Designing a minibinder against a DUF3108 domain

The target was a DUF3108 domain-containing protein from Catalimonadaceae. Its site combined strands, loops and a helical stretch into a largely hydrophobic, methionine-rich surface with several charged residues.

Target sequence: MKNTVCALLSLLVYTGVFGQSCDDNFYRMEKGSTFHLTNYDKKDKVTGKQENVVMKVNESGDGLTATIHTKVFDKKDKLLTDGEFEVVCEGDRIKIDMDQMLQSMEQLKSMEGMETEIESDFITLPSDMEIGQELPDSKTTITVKMGGGNSNMMSNDVFIKNRKVAAQEEVTTPAGTFECYKITFETEVNMKVMGMNRTQTFSGANWFARNVGMVKTENYDDKGNLQSYTLLTALK

Starting binder, 81 residues: GEEEEEEEEEEFEEFEKEFKEEDDDEEKDVLAFFPSVYTYEERFKIFIRFKKVKGGDTDESFKKFLSLVYLLYIFIVVVLL

Structure prediction before any mutation:
């Protein structure tokens, strides 16, 4: 009996070291919760808004999948889309699957014969982040094809690179005050339109809070000047 | 041939001229974006390649395509930041 008890205790400790659950992930996954993000330019003018509702949260294996109803607005408060997307949490990783939401945009629906696909990679947000920690890269790919799938009319490859935990600090927005991890990064966008390639580079920072998600972003040009920012403007 | 290329270039020049004369605020943003990324020669090649894929009477379709290019770029910036 002594050996059996020791083995069970060791097993419990061992499993605790390896497990990171989605219970404290860096996205809002509470059914019925609402969260709004507002985008601003460098002159503090609103350039867009995203109004979200968590419709349901389902367990899938050892992860969670949230279904989010979203309304996205441009700077003129024109509704661009009213649709749903999924957020998948797997351990220390979050994936936002916006393919169906992108398909619901009014400008896409007016373009008969064009098909759009988006493939998002997971983004790593471990619960035990340390200042100076480097985080894995992430990639998102968007393609637009003419029907039949033989002609790529446009593609965008978006790489988020050199992700680093820069600080742990409080951030205050219209939605409240949040304990955040600040992650700095570089973004490379490779745009191809009718075979014509362009590469643009940016840098930025994201502030994430547990069980809230993105609280603040800042986007900088290649000279380090602020271009735009985003704030969490409502959370309930 | 050379004659077809000159006709296509004249068509593109007229398209861009008419596009620049639009009063719509949404199209003004597209007007600013497309030339900020691509040179005239590149925009002409994009126009020609689009016509080959889409075919036919294409000016309105090309305007919608350019608006889609702009929308997806903005969506990427908004979503991924």
């Amino acid at each position: 009996m002594k050996n059996t008890v020791c083995a069970l205790l060791s097993l419990l400790v061992y499993t605790g070291v390896f497990g990171q659950s989605c219970d404290d992930n860096f996205y809002r996954m509470e059914k019925g919760s609402t969260f709004h993000l507002t985008n601003y330019d460098k002159k503090d003018k609103v350039t867009g808004k995203q109004e979200n509702v968590v419709m349901k949260v389902n367990e899938s294996g050892d992860g969670l999948t949230a279904t989010i109803h979203t309304k996205v607005f441009d700077k003129k408060d024109k509704l661009l889309t009213d649709g749903e997307f999924e957020v998948v949490c797997e351990g220390d990783r979050i994936k936002i699957d916006m393919d169906q939401m992108l398909q619901s945009m009014e400008q896409l629906k007016s373009m008969e014969g064009m098909e759009t696909e988006i493939e998002s990679d997971f983004i790593t947000l471990p619960s035990d982040m340390e200042i100076g920690q480097e985080l894995p890269d992430s990639k998102t790919t968007i393609t637009v094809k003419m029907g039949g799938g033989n002609s790529n009319m446009m593609s965008n490859d978006v790489f988020i690179k050199n992700r680093k935990v820069a600080a742990q600090e409080e951030v205050t927005t219209p939605a409240g005050t949040f304990e955040c991890y600040k992650i700095t990064f570089e973004t490379e966008v490779n745009m191809k339109v009718m075979g014509m390639n362009r590469t643009q580079t940016f840098s930025g920072a994201n502030w994430f809070a547990r069980n809230v998600g993105m609280v603040k972003t800042e986007n900088y040009d290649d000279k380090g000047n602020l271009q735009s920012y985003t704030l969490l403007t409502a959370l309930k | 041939g050379e004659e077809e290329e000159e006709e296509e270039e004249e068509e593109f020049e007229e398209f861009e001229k008419e596009f620049k004369e639009e009063d719509d605020d949404e199209e003004k943003d597209v007007l600013a974006f497309f030339p900020s990324v691509y040179t005239y020669e590149e925009r002409f090649k994009i126009f020609i390649r689009f016509k080959k894929v889409k075919g036919g009477d294409t000016d309105e379709s090309f305007k919608k395509f350019l608006s889609l290019v702009y929308l997806l770029y903005i969506f990427i910036v908004v979503v991924l930041l």

Every structure and binding effect here was computed, not measured. Each mutant was made from the best design so far, called the template, and compared with it.

V78R and L81Q, applied to the starting binder, yielded a tighter predicted binder. Both old side chains had only grazed the target. Arg78 now hydrogen-bonded to the target's Thr47, while Gln81 lay against its Phe185 and hydrogen-bonded to its Thr187, Asn206 and Asn219. Polar groups apparently suited these spots, and the mutant became the template.

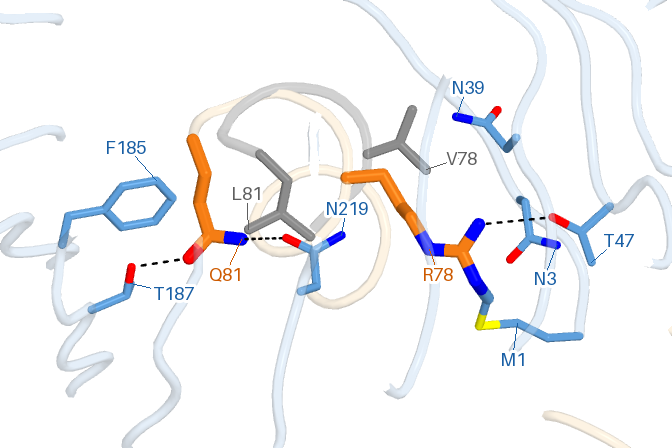
L81Q and V78R near the target's Thr47, Phe185, Thr187 and Asn219, with old side chains gray, new ones orange and target residues blue. Throughout, dashed lines are the polar contacts of just the one model drawn; the discussion ignores those that don't recur across predictions.

T39P with V77M yielded a binder expected to grip the target more firmly. Pro39 brushed the target's Arg198, where threonine had made no steady contact. Met77 kept valine's contact with the target's Phe202 and also reached its Asn219. Either the longer side chain or a stiffer loop could have helped. Both mutations were carried forward.

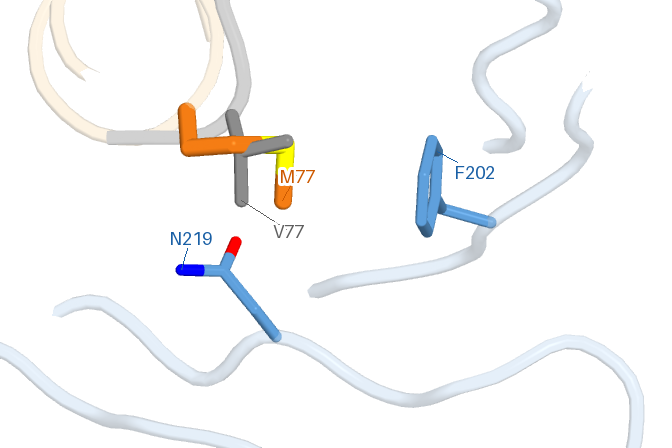
V77M beside the target's Phe202 and Asn219.

The E42V, F50Q and I76A mutant was predicted to bind far more weakly than the template, and could not be placed reliably on the target. Glu42 had formed a salt bridge with the target's Arg198, Phe50 had covered its Met153 and Met194, and Ile76 had rested on strand residues including its Ile142 and Val158. Losing the charge, the ring or the aliphatic bulk could each have been costly.

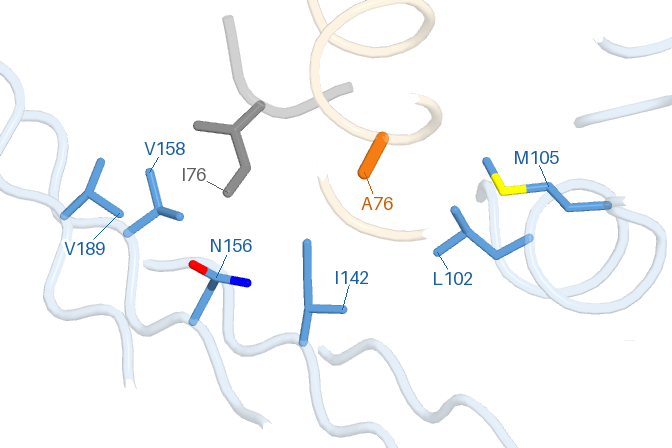
I76A, overlaid on the template's position, near the target's Ile142, Asn156, Val158 and Val189.

When introduced into the template, V37L and S61K impaired predicted binding. Leu37 kept the backbone hydrogen bond to the target's Arg198 but traded valine's packing against that residue for contact with its Met191. Lys61, like serine, only skimmed the target's Met111. These small differences did not clearly explain the loss.

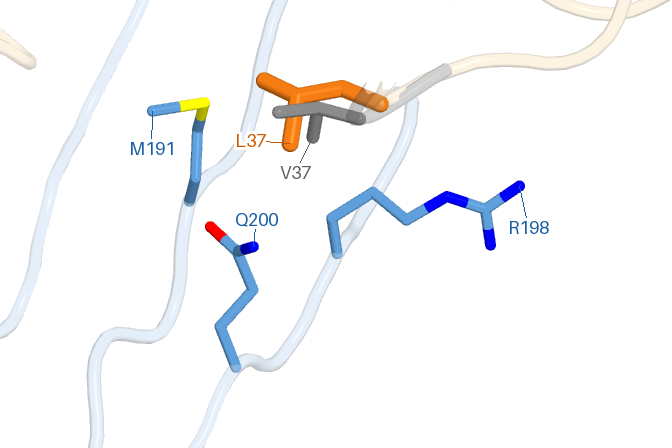
V37L among the target's Met191, Arg198 and Gln200.

S67Q and V79F yielded a much looser binder in the model, and it sat differently on the target. Val79 had touched the target's Met98, whereas Phe79 met its Leu37 and Gln50. Position 67 went from grazing the target's Gln107 to grazing its Leu80. With the binder repositioned, neither side chain could be judged alone.

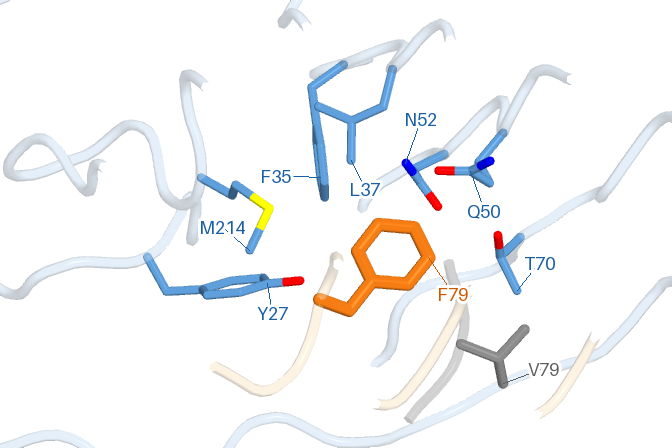
V79F, with the template overlaid on the mutant's position, near the target's Phe35, Leu37 and Gln50.

R49H with Q81V yielded a binder predicted to grip far less firmly. His49 retained arginine's hydrogen bond to the backbone of the target's Met194. Val81 found hydrophobic neighbours but lost glutamine's hydrogen bonds to the target's Thr187 and Asn219. The binder also shifted, breaking its salt bridges to the target's Lys76 and Lys78, so the damage may have been spread across the interface.

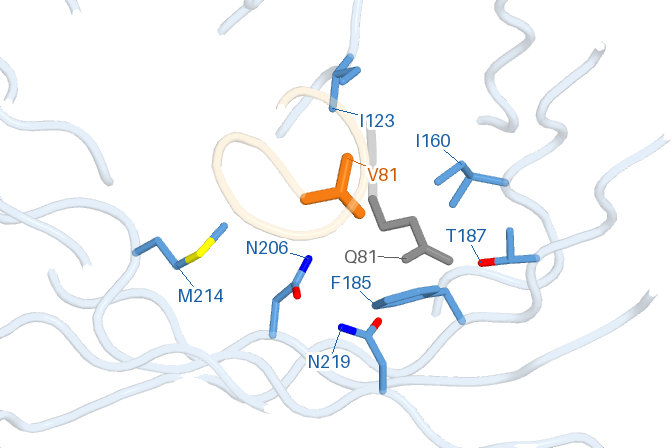
Q81V among the target's Ile123, Ile160, Phe185, Thr187 and Asn219.

The E26D and K54I mutant and the template were computed to bind about equally, so the template stayed. Asp26 lost glutamate's salt bridge to the target's Lys78 and sat near its like-charged Asp74, suggesting that the bridge was dispensable. Position 54 remained marginal, just reaching the target's Met146.

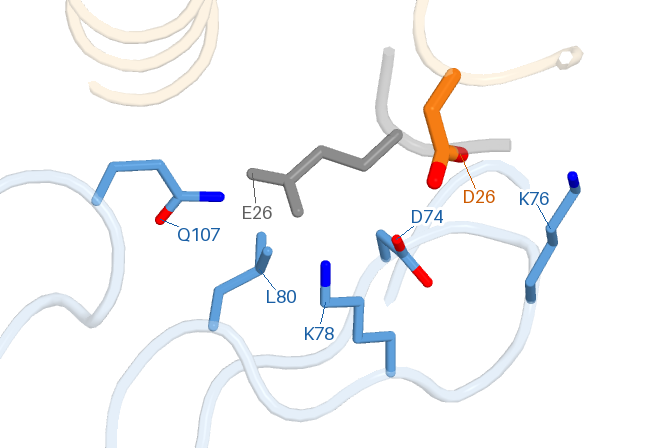
E26D near the target's Asp74, Lys76 and Lys78.

Introducing F33M and K64S severely impaired predicted binding, leaving no dependable model of the complex. Phe33 had lightly touched the target's Met191, and Lys64 had lain against its Met111. Such modest contacts did not account for so large a loss.

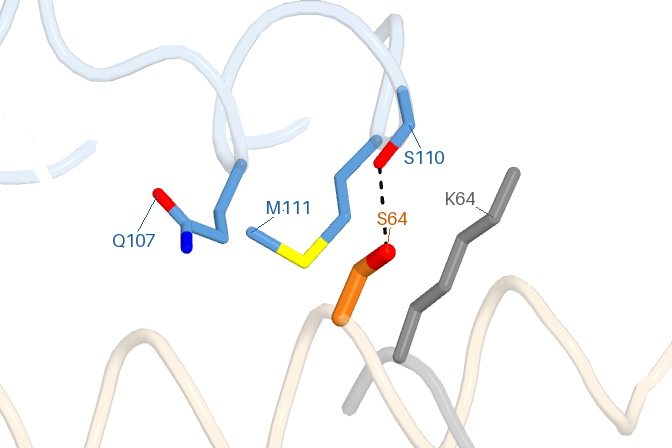
K64S near the target's Gln107, Ser110 and Met111.

D25N, E26L and V69L yielded a binder about equivalent to the template in predicted affinity, and were not kept. The binder lost its salt bridges to the target's Lys75, Lys76 and Lys78. However, Leu26 met the target's Leu80, and Leu69 added its Met191 to valine's partners, Met154 and Val193. Hydrophobic contact may have offset the lost charge pairs.

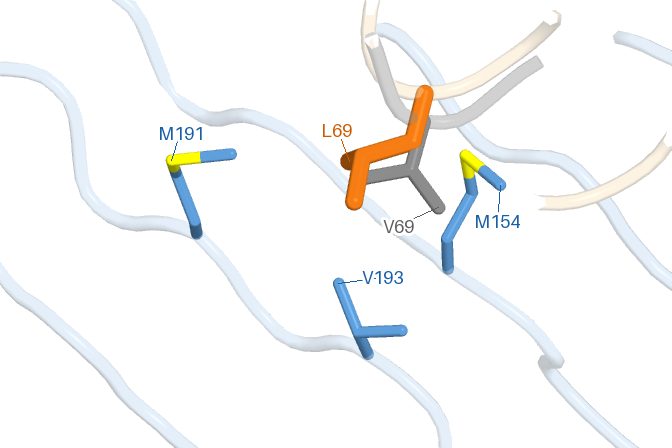
V69L among the target's Met154, Met191 and Val193.

V37H with R78Y yielded a binder expected to grip far less firmly, with no credible placement on the target. Val37 had nestled against the target's Arg198 and Gln200, while Arg78 had touched its Asn39 and hydrogen-bonded to its Thr47 backbone. A rigid ring may have fitted poorly at either position.

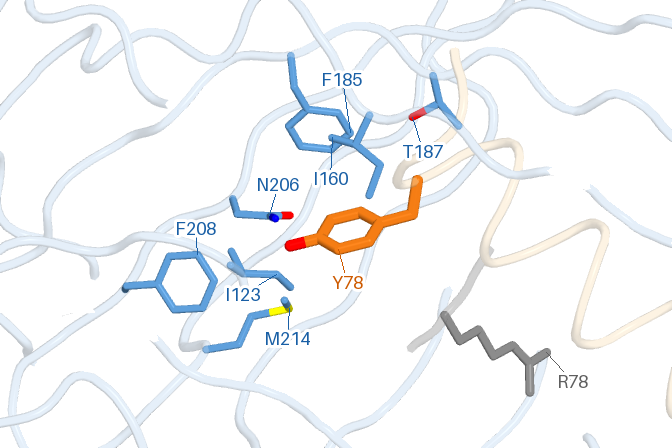
R78Y, overlaid on the template's position, with the target's Ile160, Phe185, Asn206 and Phe208.

The K64Q and M77W mutant bound more weakly than the template in the prediction. Gln64 still touched the target's Met111, and Trp77 its Phe202 and Asn219, but the binder's Val53, Phe75 and Ile76 lost hydrophobic contacts. The bulky indole may have disturbed the fit, although the lost lysine could also have mattered.

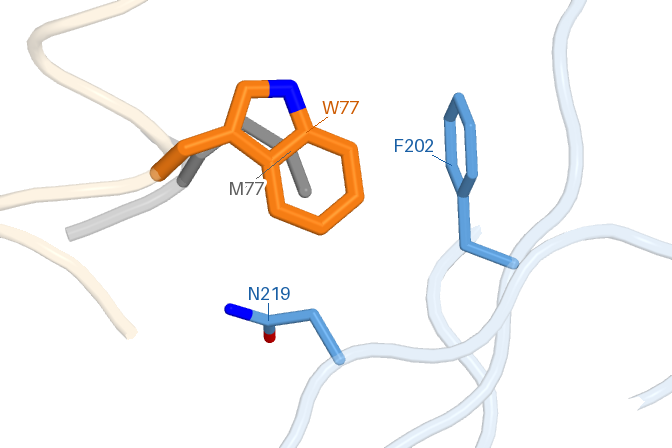
M77W beside the target's Phe202 and Asn219.

When introduced together, V69I and Y73M impaired modelled binding. Ile69 kept valine's contacts with the target's Met154 and Val193. Met73 met the target's Met191, whereas tyrosine had skimmed its Phe202. Meanwhile the binder's Val53, Phe65 and Leu72 gave up contacts, perhaps reflecting a poorer fit nearby.

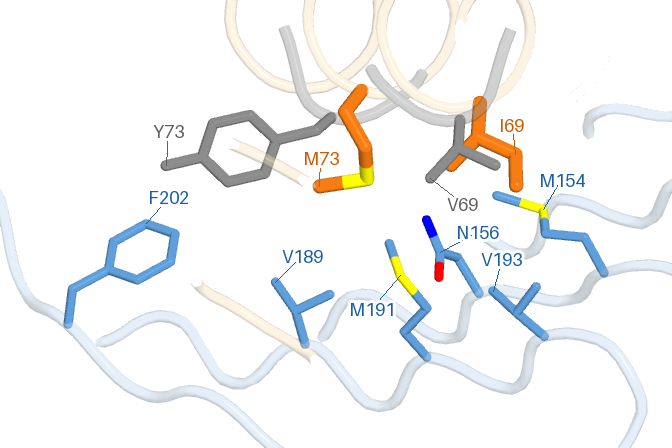
V69I and Y73M near the target's Met154, Met191, Val193 and Phe202.

Y38F and L80I yielded a predicted affinity about equal to the template's, and were set aside. Phe38 lost tyrosine's hydrogen bonds to the backbone of the target's Val193 and Met196 but kept its packing partners. Ile80 added the target's Ile142 to leucine's contact with Thr140. The ring at position 38 seemed to matter more than its hydroxyl.

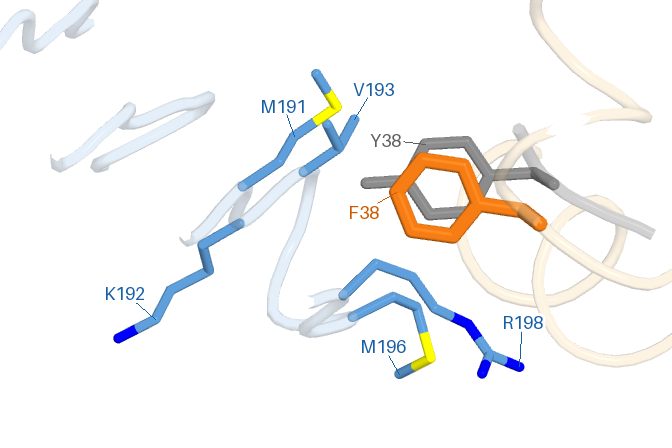
Y38F among the target's Met191, Val193, Met196 and Arg198.

E26L, S67Q and V79F yielded a binder predicted to grip more firmly, and it became the template. Leu26 exchanged a salt bridge for contact with the target's Leu80, and Gln67 hydrogen-bonded to its Gln107, which serine had only grazed. Phe79 reached beyond valine's partner, the target's Met98, to its Gln50, Val72, Phe85 and Met101, apparently filling a mostly hydrophobic pocket. Without E26L, the other two mutations had fared badly on the same template. Their value therefore seemed to depend on context, though the contacts did not reveal why.

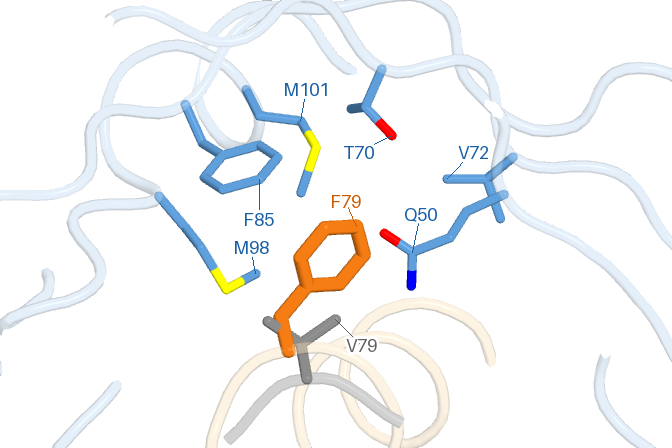
V79F among the target's Gln50, Val72, Phe85, Met98 and Met101.

The Y38T and R78K mutant was predicted to bind far more weakly than this template. Lys78 preserved arginine's hydrogen bond to the target's Asn39. Thr38, however, kept only the target's Met196 from tyrosine's partners, and the binder's Glu42 lost its salt bridge to the target's Arg198. Removing the ring was the likelier cause, though it was not tested alone.

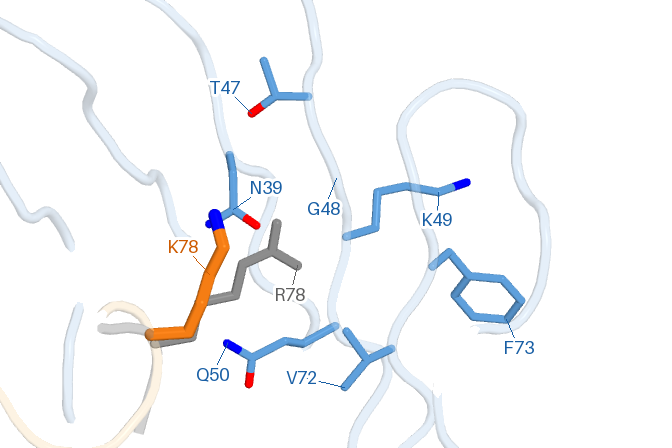
R78K near the target's Asn39, Thr47 and Gln50.

The best design carried E26L, T39P, S67Q, V77M, V78R, V79F and L81Q. It was predicted to bind far better than the starting binder, with a confidently modelled interface.

Final sequence: GEEEEEEEEEEFEEFEKEFKEEDDDLEKDVLAFFPSVYPYEERFKIFIRFKKVKGGDTDESFKKFLQLVYLLYIFIMRFLQ

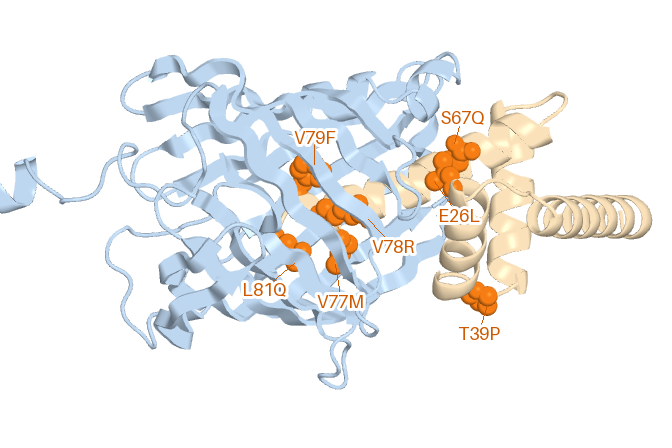
The final complex, with the target pale blue, the binder pale orange and side chains differing from the start as orange spheres.

Overall, the predictions favored broad hydrophobic coverage of this target. The binder's fourth helix supplied much of it through Phe65, Leu68, Leu72, Phe75, Ile76, Met77 and Phe79, the last succeeding in company with Leu26 and Gln67. The binder's Ile46, Phe50 and an aromatic ring at position 38 covered the target's methionine-rich patch around Val193. Hydrogen-bonding side chains were favored at binder positions 67, 78 and 81, while salt bridges from positions 25 and 26 appeared replaceable.

Because mutations came in groups, the warnings were tentative. The predictions argued against shrinking the binder's Tyr38, Phe50 or Ile76, against replacing its Val37 or Lys64, and against large rings at positions 77 and 78.